The target was bacterial steroid delta-isomerase.

Target sequence: MTDGASQGAMKAALQAYVDGINRGDAQAVIALFADDAVIEDPVGTPPKRGREIIDWFHQAVAMGAHLVPIGPPRGSHGNAAALAFIVTTDWEGERTSIHSLDTCLFDGMGKIVELKG

Starting nanobody, numbered sequentially along its chain: ELQLVESGGGLVQAGGSLTVSCAASGRTLSTFSMGWSRQAPGKERELVAVILIGGDTKYADTVKGRFTISRDNAKNTLYLQMNSLKPEDTAMYYCAALDRYIFSALYWGQGTQVTVSG

The predicted pose of the binder on its target:
Amino acid sequence: MTDGASQGAMKAALQAYVDGINRGDAQAVIALFADDAVIEDPVGTPPKRGREIIDWFHQAVAMGAHLVPIGPPRGSHGNAAALAFIVTTDWEGERTSIHSLDTCLFDGMGKIVELKG
Amino acid sequence: ELQLVESGGGLVQAGGSLTVSCAASGRTLSTFSMGWSRQAPGKERELVAVILIGGDTKYADTVKGRFTISRDNAKNTLYLQMNSLKPEDTAMYYCAALDRYIFSALYWGQGTQVTVSG
Repeated sequence: MTDGASQGAMKAALQAYVDGINRGDAQAVIALFADDAVIEDPVGTPPKRGREIIDWFHQAVAMGAHLVPIGPPRGSHGNAAALAFIVTTDWEGERTSIHSLDTCLFDGMGKIVELKG
Repeated sequence: ELQLVESGGGLVQAGGSLTVSCAASGRTLSTFSMGWSRQAPGKERELVAVILIGGDTKYADTVKGRFTISRDNAKNTLYLQMNSLKPEDTAMYYCAALDRYIFSALYWGQGTQVTVSG
């Protein structure tokens, strides 16, 4: 094997991230992350770790967050992959839309070790 | 790190107007969705106005039509113009940089008190 996680595996993980959020399955989303993963979202803010990540995704699902991909997941020859999407939520009867770009680093087991939004 | 400092609070008569401001330093406000939350004594904190990264504004029903959120990117300052104030608007008002999924505060200031009498 000439690289760690394959581009296909990384792209599949990012698709599973979108699918998990959209079907309200926080556990499926959480399972994509390594135990020692960090989430920096937005970039330049204090990273979330451990229980903070778990709680964040449960709350996101409970709020009804929905992701609309802008193009397919993008891989690399290294351990990085990216996905652009629109996050929509319903706040006070108003639909919100936020254009987002996530970059993720993966470990050799195909788990996300770092997500930056 | 983003630092947020609110100002402009005070005592105002019912039916009056007041603008509160939030000066930011360390980071540019335009890179965040921003909001104003308020907390009256004995009540839960309430997010009342948001301005999204792209500039769109949204309001809670309790303030819609009376409050206007805006920002001045050159001054790195967020504003909340409050018109037709009611005693139930009395609260500590907090400026916040918001999470994209759950609209929880990533950063917030110490707050500025708005008291509406009458």

All structures and binding effects described here came from computation, with nothing measured experimentally.

Round 1 paired I102W with L106W in the binder's CDR3, and predicted affinity fell relative to the starting design. I102 had rested against target Q59, A60 and M63, and L106 against target P42. The variant could not be placed reliably on the target, so its contacts were unknown. The tryptophans may have been too bulky, but neither was tested alone.

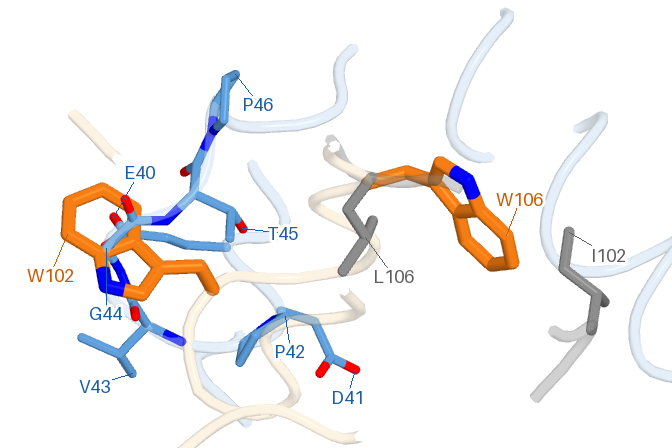
L106W and I102W laid onto the earlier pose near target E40 to P46, with old side chains gray, new ones orange and target residues blue. These views use one predicted model apiece and draw its polar contacts as dashes; a bond that most other predictions lack is treated as absent in the text.

Round 2 combined F32S in CDR1 with Y59W in CDR2 and underperformed the starting design in silico. Binder F32 had covered target P42 and T45, while binder Y59 only grazed target W91 and E92. No dependable pose emerged. Serine would offer the proline much less nonpolar surface than a phenyl ring, though the tryptophan could also have been responsible.

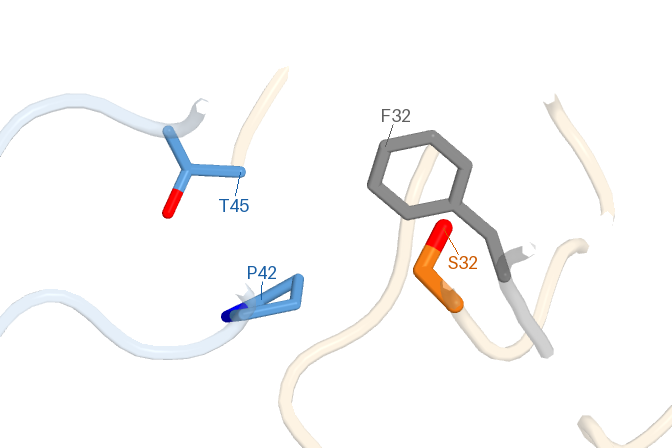
F32S beside target P42 and T45.

In round 3, the CDR3 substitutions L106W and Y107K gave a predicted loss. The original residues had lain against target P42 and T45, respectively, and the variant's position was too uncertain to assign new contacts. L106W had now appeared in two losing pairs, which cast suspicion on it without isolating its effect.

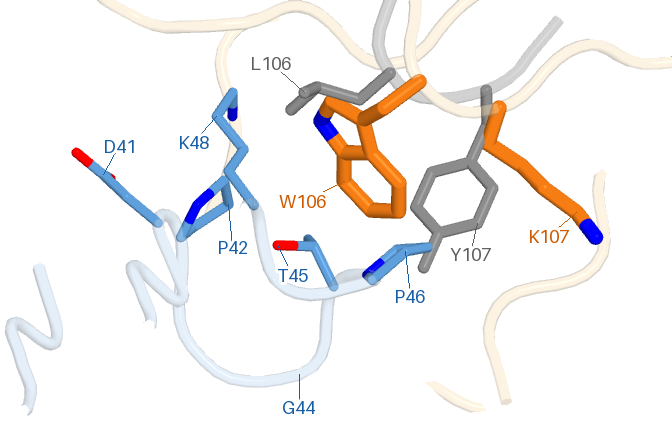
L106W and Y107K with target P42, T45, P46 and K48.

Round 4 made the single substitution L106D, and predicted affinity rose. The leucine's packing on target P42 disappeared, and the aspartate sat near target E52, a like charge, so the local contacts did not explain the gain.

The interface also shifted elsewhere. Binder L2 formed a backbone hydrogen bond with target G44 and binder A60 met target W91, while binder R27 lost its hydrogen bonds to the backbone of target V43 and G44. Binder I102 now lay on target T96, and binder F103 against the target helix spanning W56 to M63. A smaller, polar residue at 106 may have allowed this reseating. The variant became the current lead.

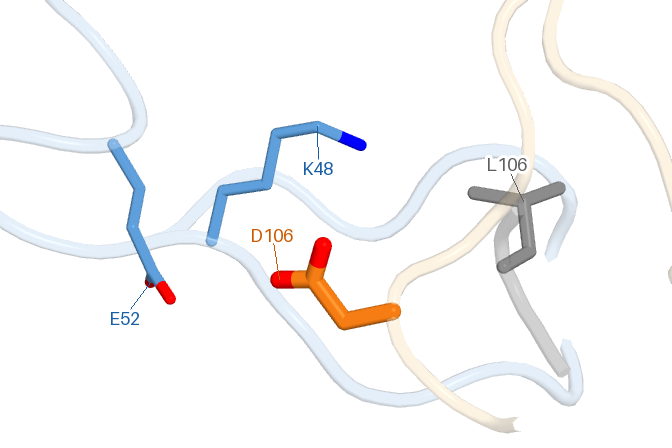
L106D near target K48 and E52, with the old binder laid onto the new pose.

Round 5 brought together K58Y in CDR2 and A97Q and R100H in CDR3, and predicted binding was reduced. Binder K58 had formed a salt bridge with target E94, binder A97 had scarcely reached the target, and binder R100 had paired with target D41 and D102. There was no trustworthy model of the new complex. Tyrosine is neutral and histidine mostly so, making lost charge pairing a plausible cause.

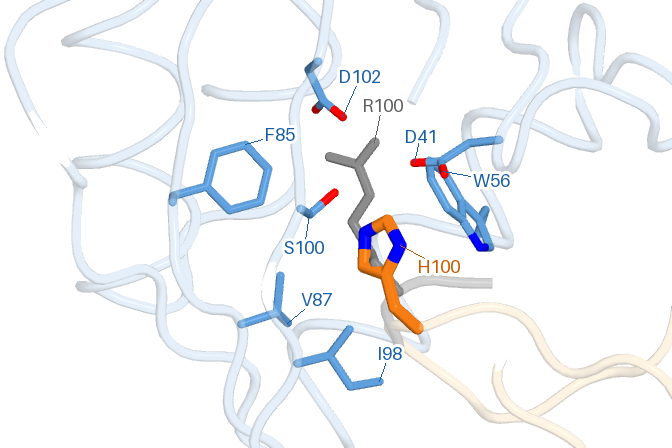
R100H among target D41, W56, F85, V87 and D102.

Round 6 tested R100I alone, with a predicted loss. Besides its salt bridges, the arginine had hydrogen-bonded to target Y17 and packed against target W56, F85 and V87. Isoleucine touched target V87 and I98 but offered the acids nothing. Hydrophobic contact alone appeared insufficient in a pocket that also held carboxylates.

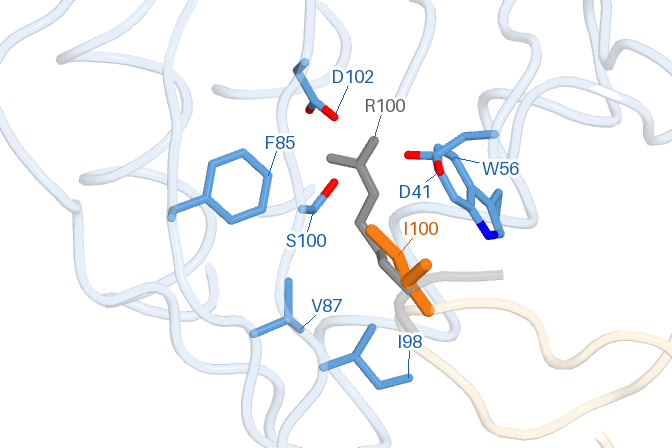
R100I with target D41, F85, V87, I98 and D102.

With R100K in round 7, predicted binding was essentially unchanged. Lysine kept the salt bridges to target D41 and D102 and lay along target F85, V87, I98 and S100, although the hydrogen bond to target Y17 was gone. Set beside the isoleucine result, this suggested that a positive charge on a long chain mattered more than arginine's particular head group. The current lead kept R100.

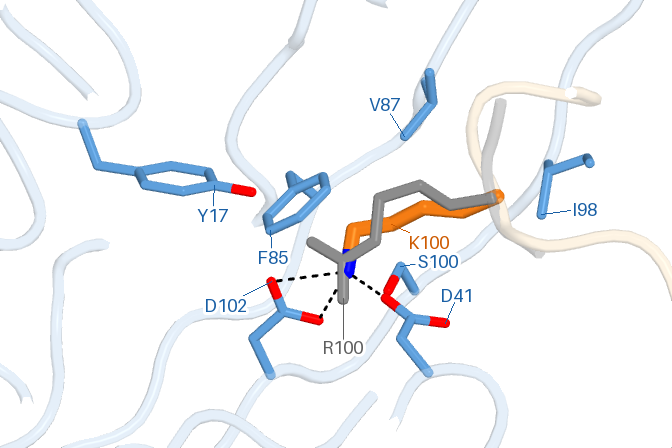
R100K with target Y17, D41, F85, V87 and D102.

Round 8, carrying K58R and I102S, underperformed in silico. Arginine reproduced the lysine's packing on target W91 and its salt bridge with target E94. At binder position 102, contact moved from target T96 to Q59, and nearby binder A60 lost touch with target W91. Since the contacts at 58 were preserved, the small polar serine was the likelier cause, though it was not tested separately.

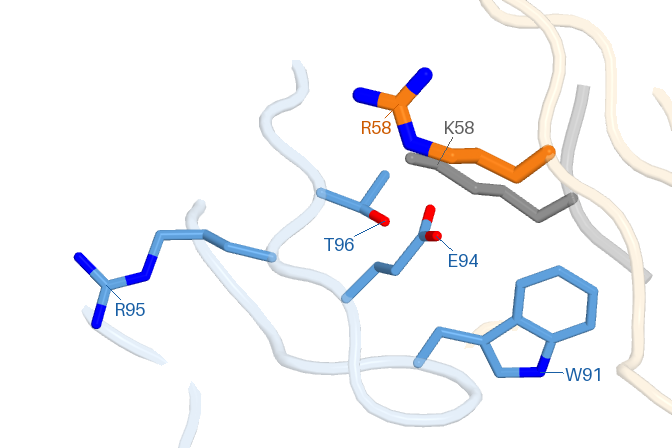
K58R beside target W91, E94, R95 and T96.

Round 9 introduced Y101M and F103I in CDR3, and predicted affinity fell sharply. Binder Y101 had hydrogen-bonded to target Y17 while nestling among target W56, A60, A65 and V87. Binder F103 had covered target W56, Q59, A60 and M63. The variant yielded no reliable pose. Methionine lacks both the ring and the hydroxyl of tyrosine, a plausible cost, but its share could not be separated from that of F103I.

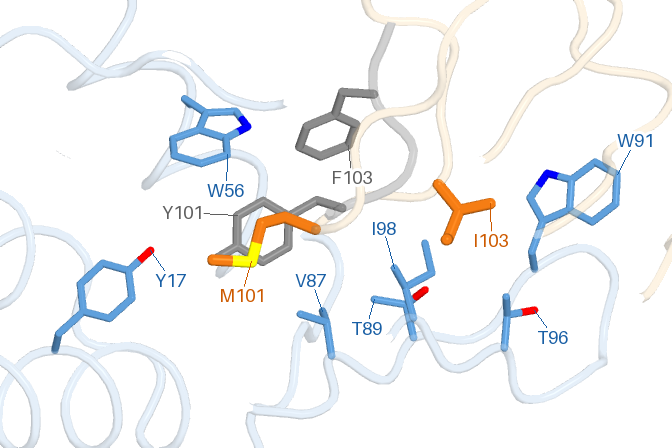
Y101M and F103I with target Y17, W56, V87 and W91.

In round 10, I102F left predicted affinity about level. Isoleucine had touched target T96, and phenylalanine kept that contact while also reaching target M63 and W91. The site evidently had room for an aromatic ring, but the wider contact brought no clear benefit in this background, and the substitution was not adopted.

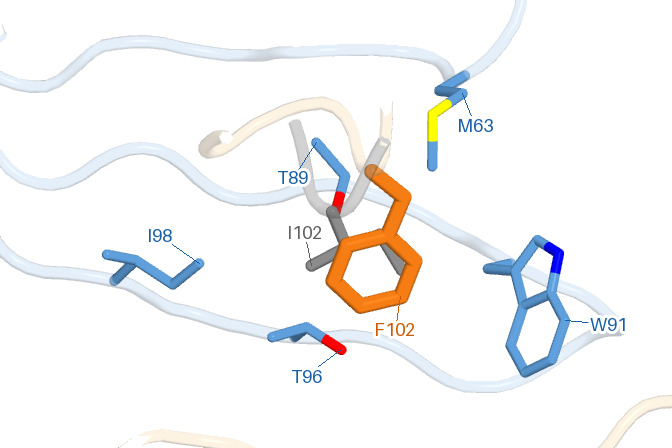
I102F among target M63, T89, W91, T96 and I98.

Round 11 joined L98V to R100M, both in CDR3, for a large predicted loss. Binder L98 had only brushed target P42, whereas binder R100 had engaged target D41 and D102. New contacts could not be assigned with confidence. Methionine is long and flexible but uncharged, so the result fitted a need for positive charge at 100, with a possible added cost from the valine.

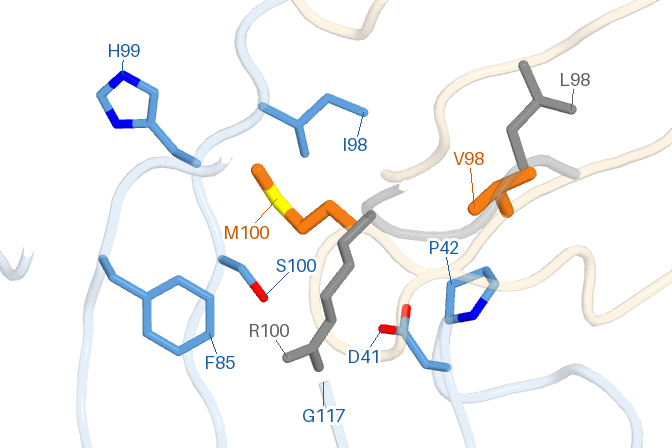
R100M and L98V laid onto the earlier pose near target D41, P42, F85 and I98.

Round 12 combined K58R, L98I and R100K and outperformed the current lead in silico. Binder R58 retained the contacts with target W91 and E94, and binder I98 made only glancing contact with the target's own I98. Binder K100 held the salt bridges to target D41 and D102 and hydrogen-bonded to target S100, while binder Y101 gained packing on target L67.

R100K alone had been neutral and K58R had been part of a losing pair. L98I may therefore have adjusted the loop, or the substitutions may have worked only together. All three were carried forward.

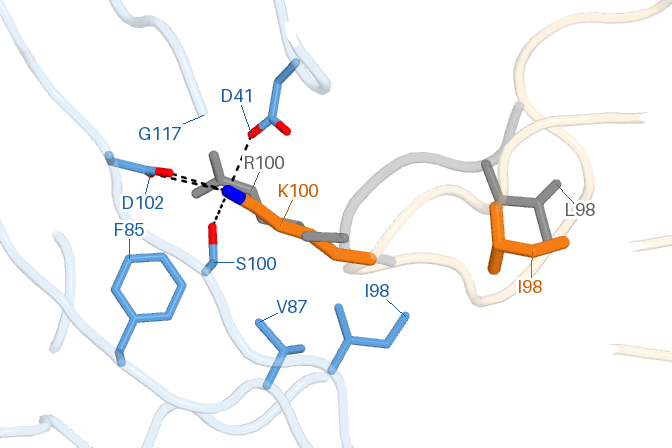
R100K and L98I with target D41, F85, I98, S100 and D102.

In round 13, R58Y and K100Y greatly reduced predicted binding. The replaced residues had supplied salt bridges to target E94 and to target D41 and D102, respectively, and no credible pose was found for the variant. Tyrosine could replace neither charge, and its rigid ring may also have fitted poorly where the slender K100 had reached into the pocket.

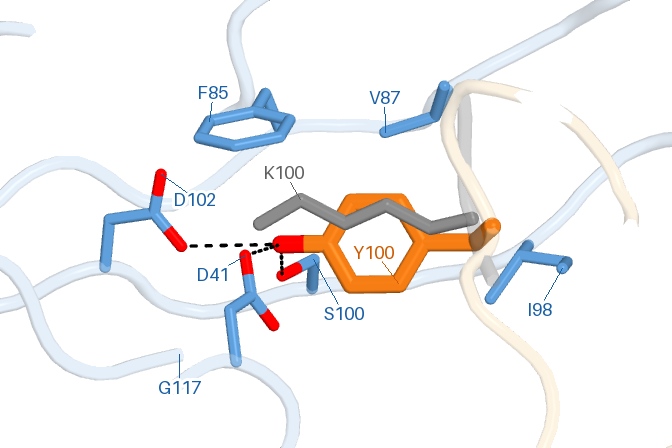
K100Y among target D41, F85, V87, S100 and D102.

Round 14 paired S33N in CDR1 with Y107M in CDR3 and produced a large predicted gain. Binder residue 33 barely reached target I98 either before or after. Y107 had leaned on target P46, whereas methionine lay across both target T45 and P46, perhaps because a flexible chain followed that loop more closely. Elsewhere, binder R58 gained a hydrogen bond to target T96, and binder L52 met target I98. These modest changes did not fully account for the size of the gain, and neither substitution could be credited alone. Both entered the current lead.

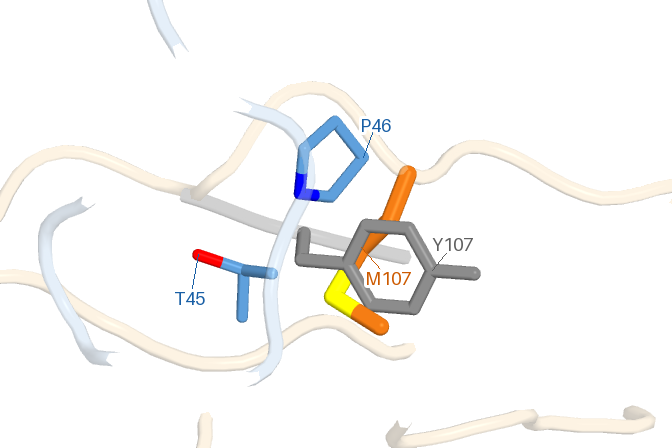
Y107M beside target T45 and P46.

With I102F and F103L in round 15, predicted binding was improved. Binder I102 had by then been touching target W91, T96 and I98, and phenylalanine spanned target M63, T89, W91 and T96. Leucine at 103 kept target Q59 and M63 but gave up target W56 and A60. I102F had made no difference in an earlier background, so the ring may have benefited from a smaller neighbor or from the intervening substitutions, or the leucine may have helped by itself. The pair was kept.

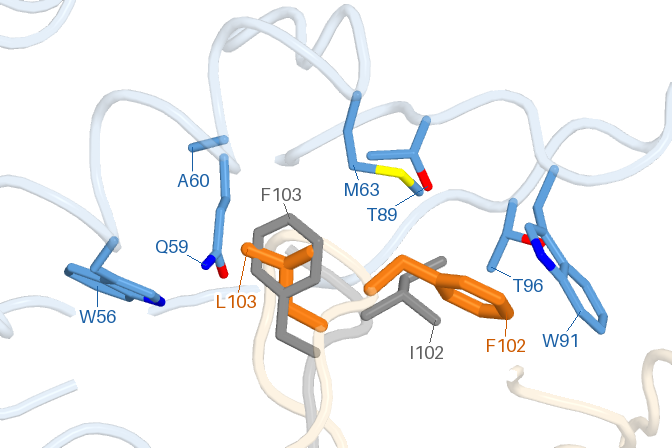
I102F and F103L with target W56, Q59, M63, T89, W91 and T96.

Round 16 tried R58L with M107H, and predicted affinity fell. Leucine still packed against target W91 and E94 but could not make the arginine's hydrogen bond to target T96. Histidine found no lasting contact, whereas methionine had covered target T45 and P46. Either loss could have contributed, as could removing a positive charge beside target E94.

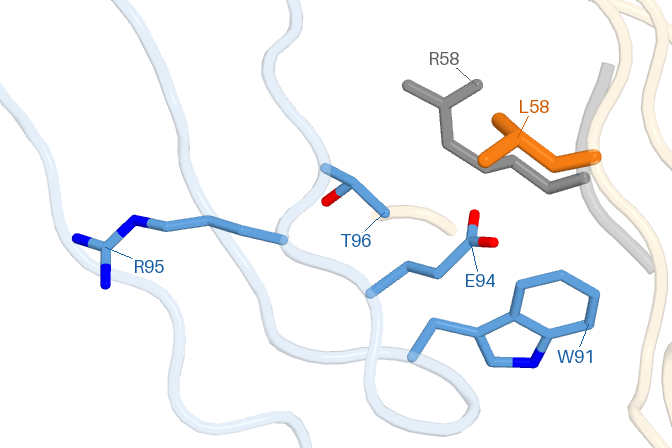
R58L near target W91, E94, R95 and T96.

Round 17, with F102D and L103H, underperformed by a wide margin in silico. The aspartate touched only target Q59, abandoning the patch of target M63, T89, W91 and T96 that phenylalanine had covered. Histidine kept target M63 but lost Q59. Binder K64 and D99 gained salt bridges to target E94 and K48, which evidently did not compensate. Placing polar groups where hydrophobic side chains had packed was the likely cost, and the current lead stood.

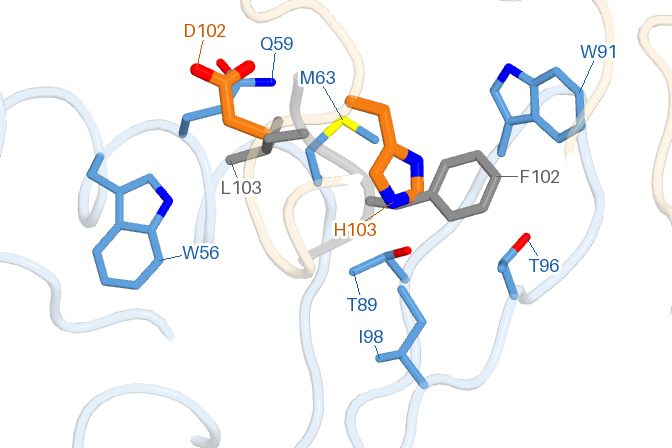
F102D and L103H with target Q59, M63, T89, W91 and T96.

The best design overall was the lead from round 15, carrying S33N, K58R, L98I, R100K, I102F, F103L, L106D and Y107M. Its predicted binding was far better than that of the starting nanobody, and its interface was modelled with confidence.

Final sequence: ELQLVESGGGLVQAGGSLTVSCAASGRTLSTFNMGWSRQAPGKERELVAVILIGGDTRYADTVKGRFTISRDNAKNTLYLQMNSLKPEDTAMYYCAAIDKYFLSADMWGQGTQVTVSG

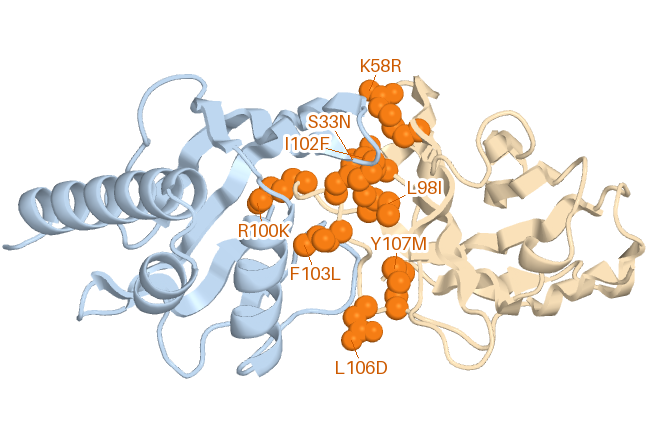
The whole final complex, with the target pale blue, the binder pale orange and the side chains that differ from the start as orange spheres.

The predictions favored an interface built around CDR3, with a long, positively charged side chain at binder position 100 reaching target D41 and D102. Lysine and arginine both served, and every variant with another residue there lost ground. Next to it, every lead kept Y101, whose ring packed among target W56, A60 and V87 and which hydrogen-bonded to target Y17. Hydrophobic residues were preferred at binder 102 and 103, best as phenylalanine followed by leucine, covering the surface from target Q59 and M63 to W91 and T96.

Around that core, the predictions favored lysine or arginine at binder 58, beside target W91 and E94. They also favored aspartate over leucine at binder 106, for reasons the local contacts left unclear, and methionine at 107 against target T45 and P46, tested together with N33.

The clearest thing to avoid was removing the charge at binder 100. On the weaker evidence of combined substitutions, the predictions also disfavored replacing binder Y101 or F32, putting serine or aspartate at 102, tryptophan at 106, or lysine or histidine at 107, and leaving position 58 uncharged.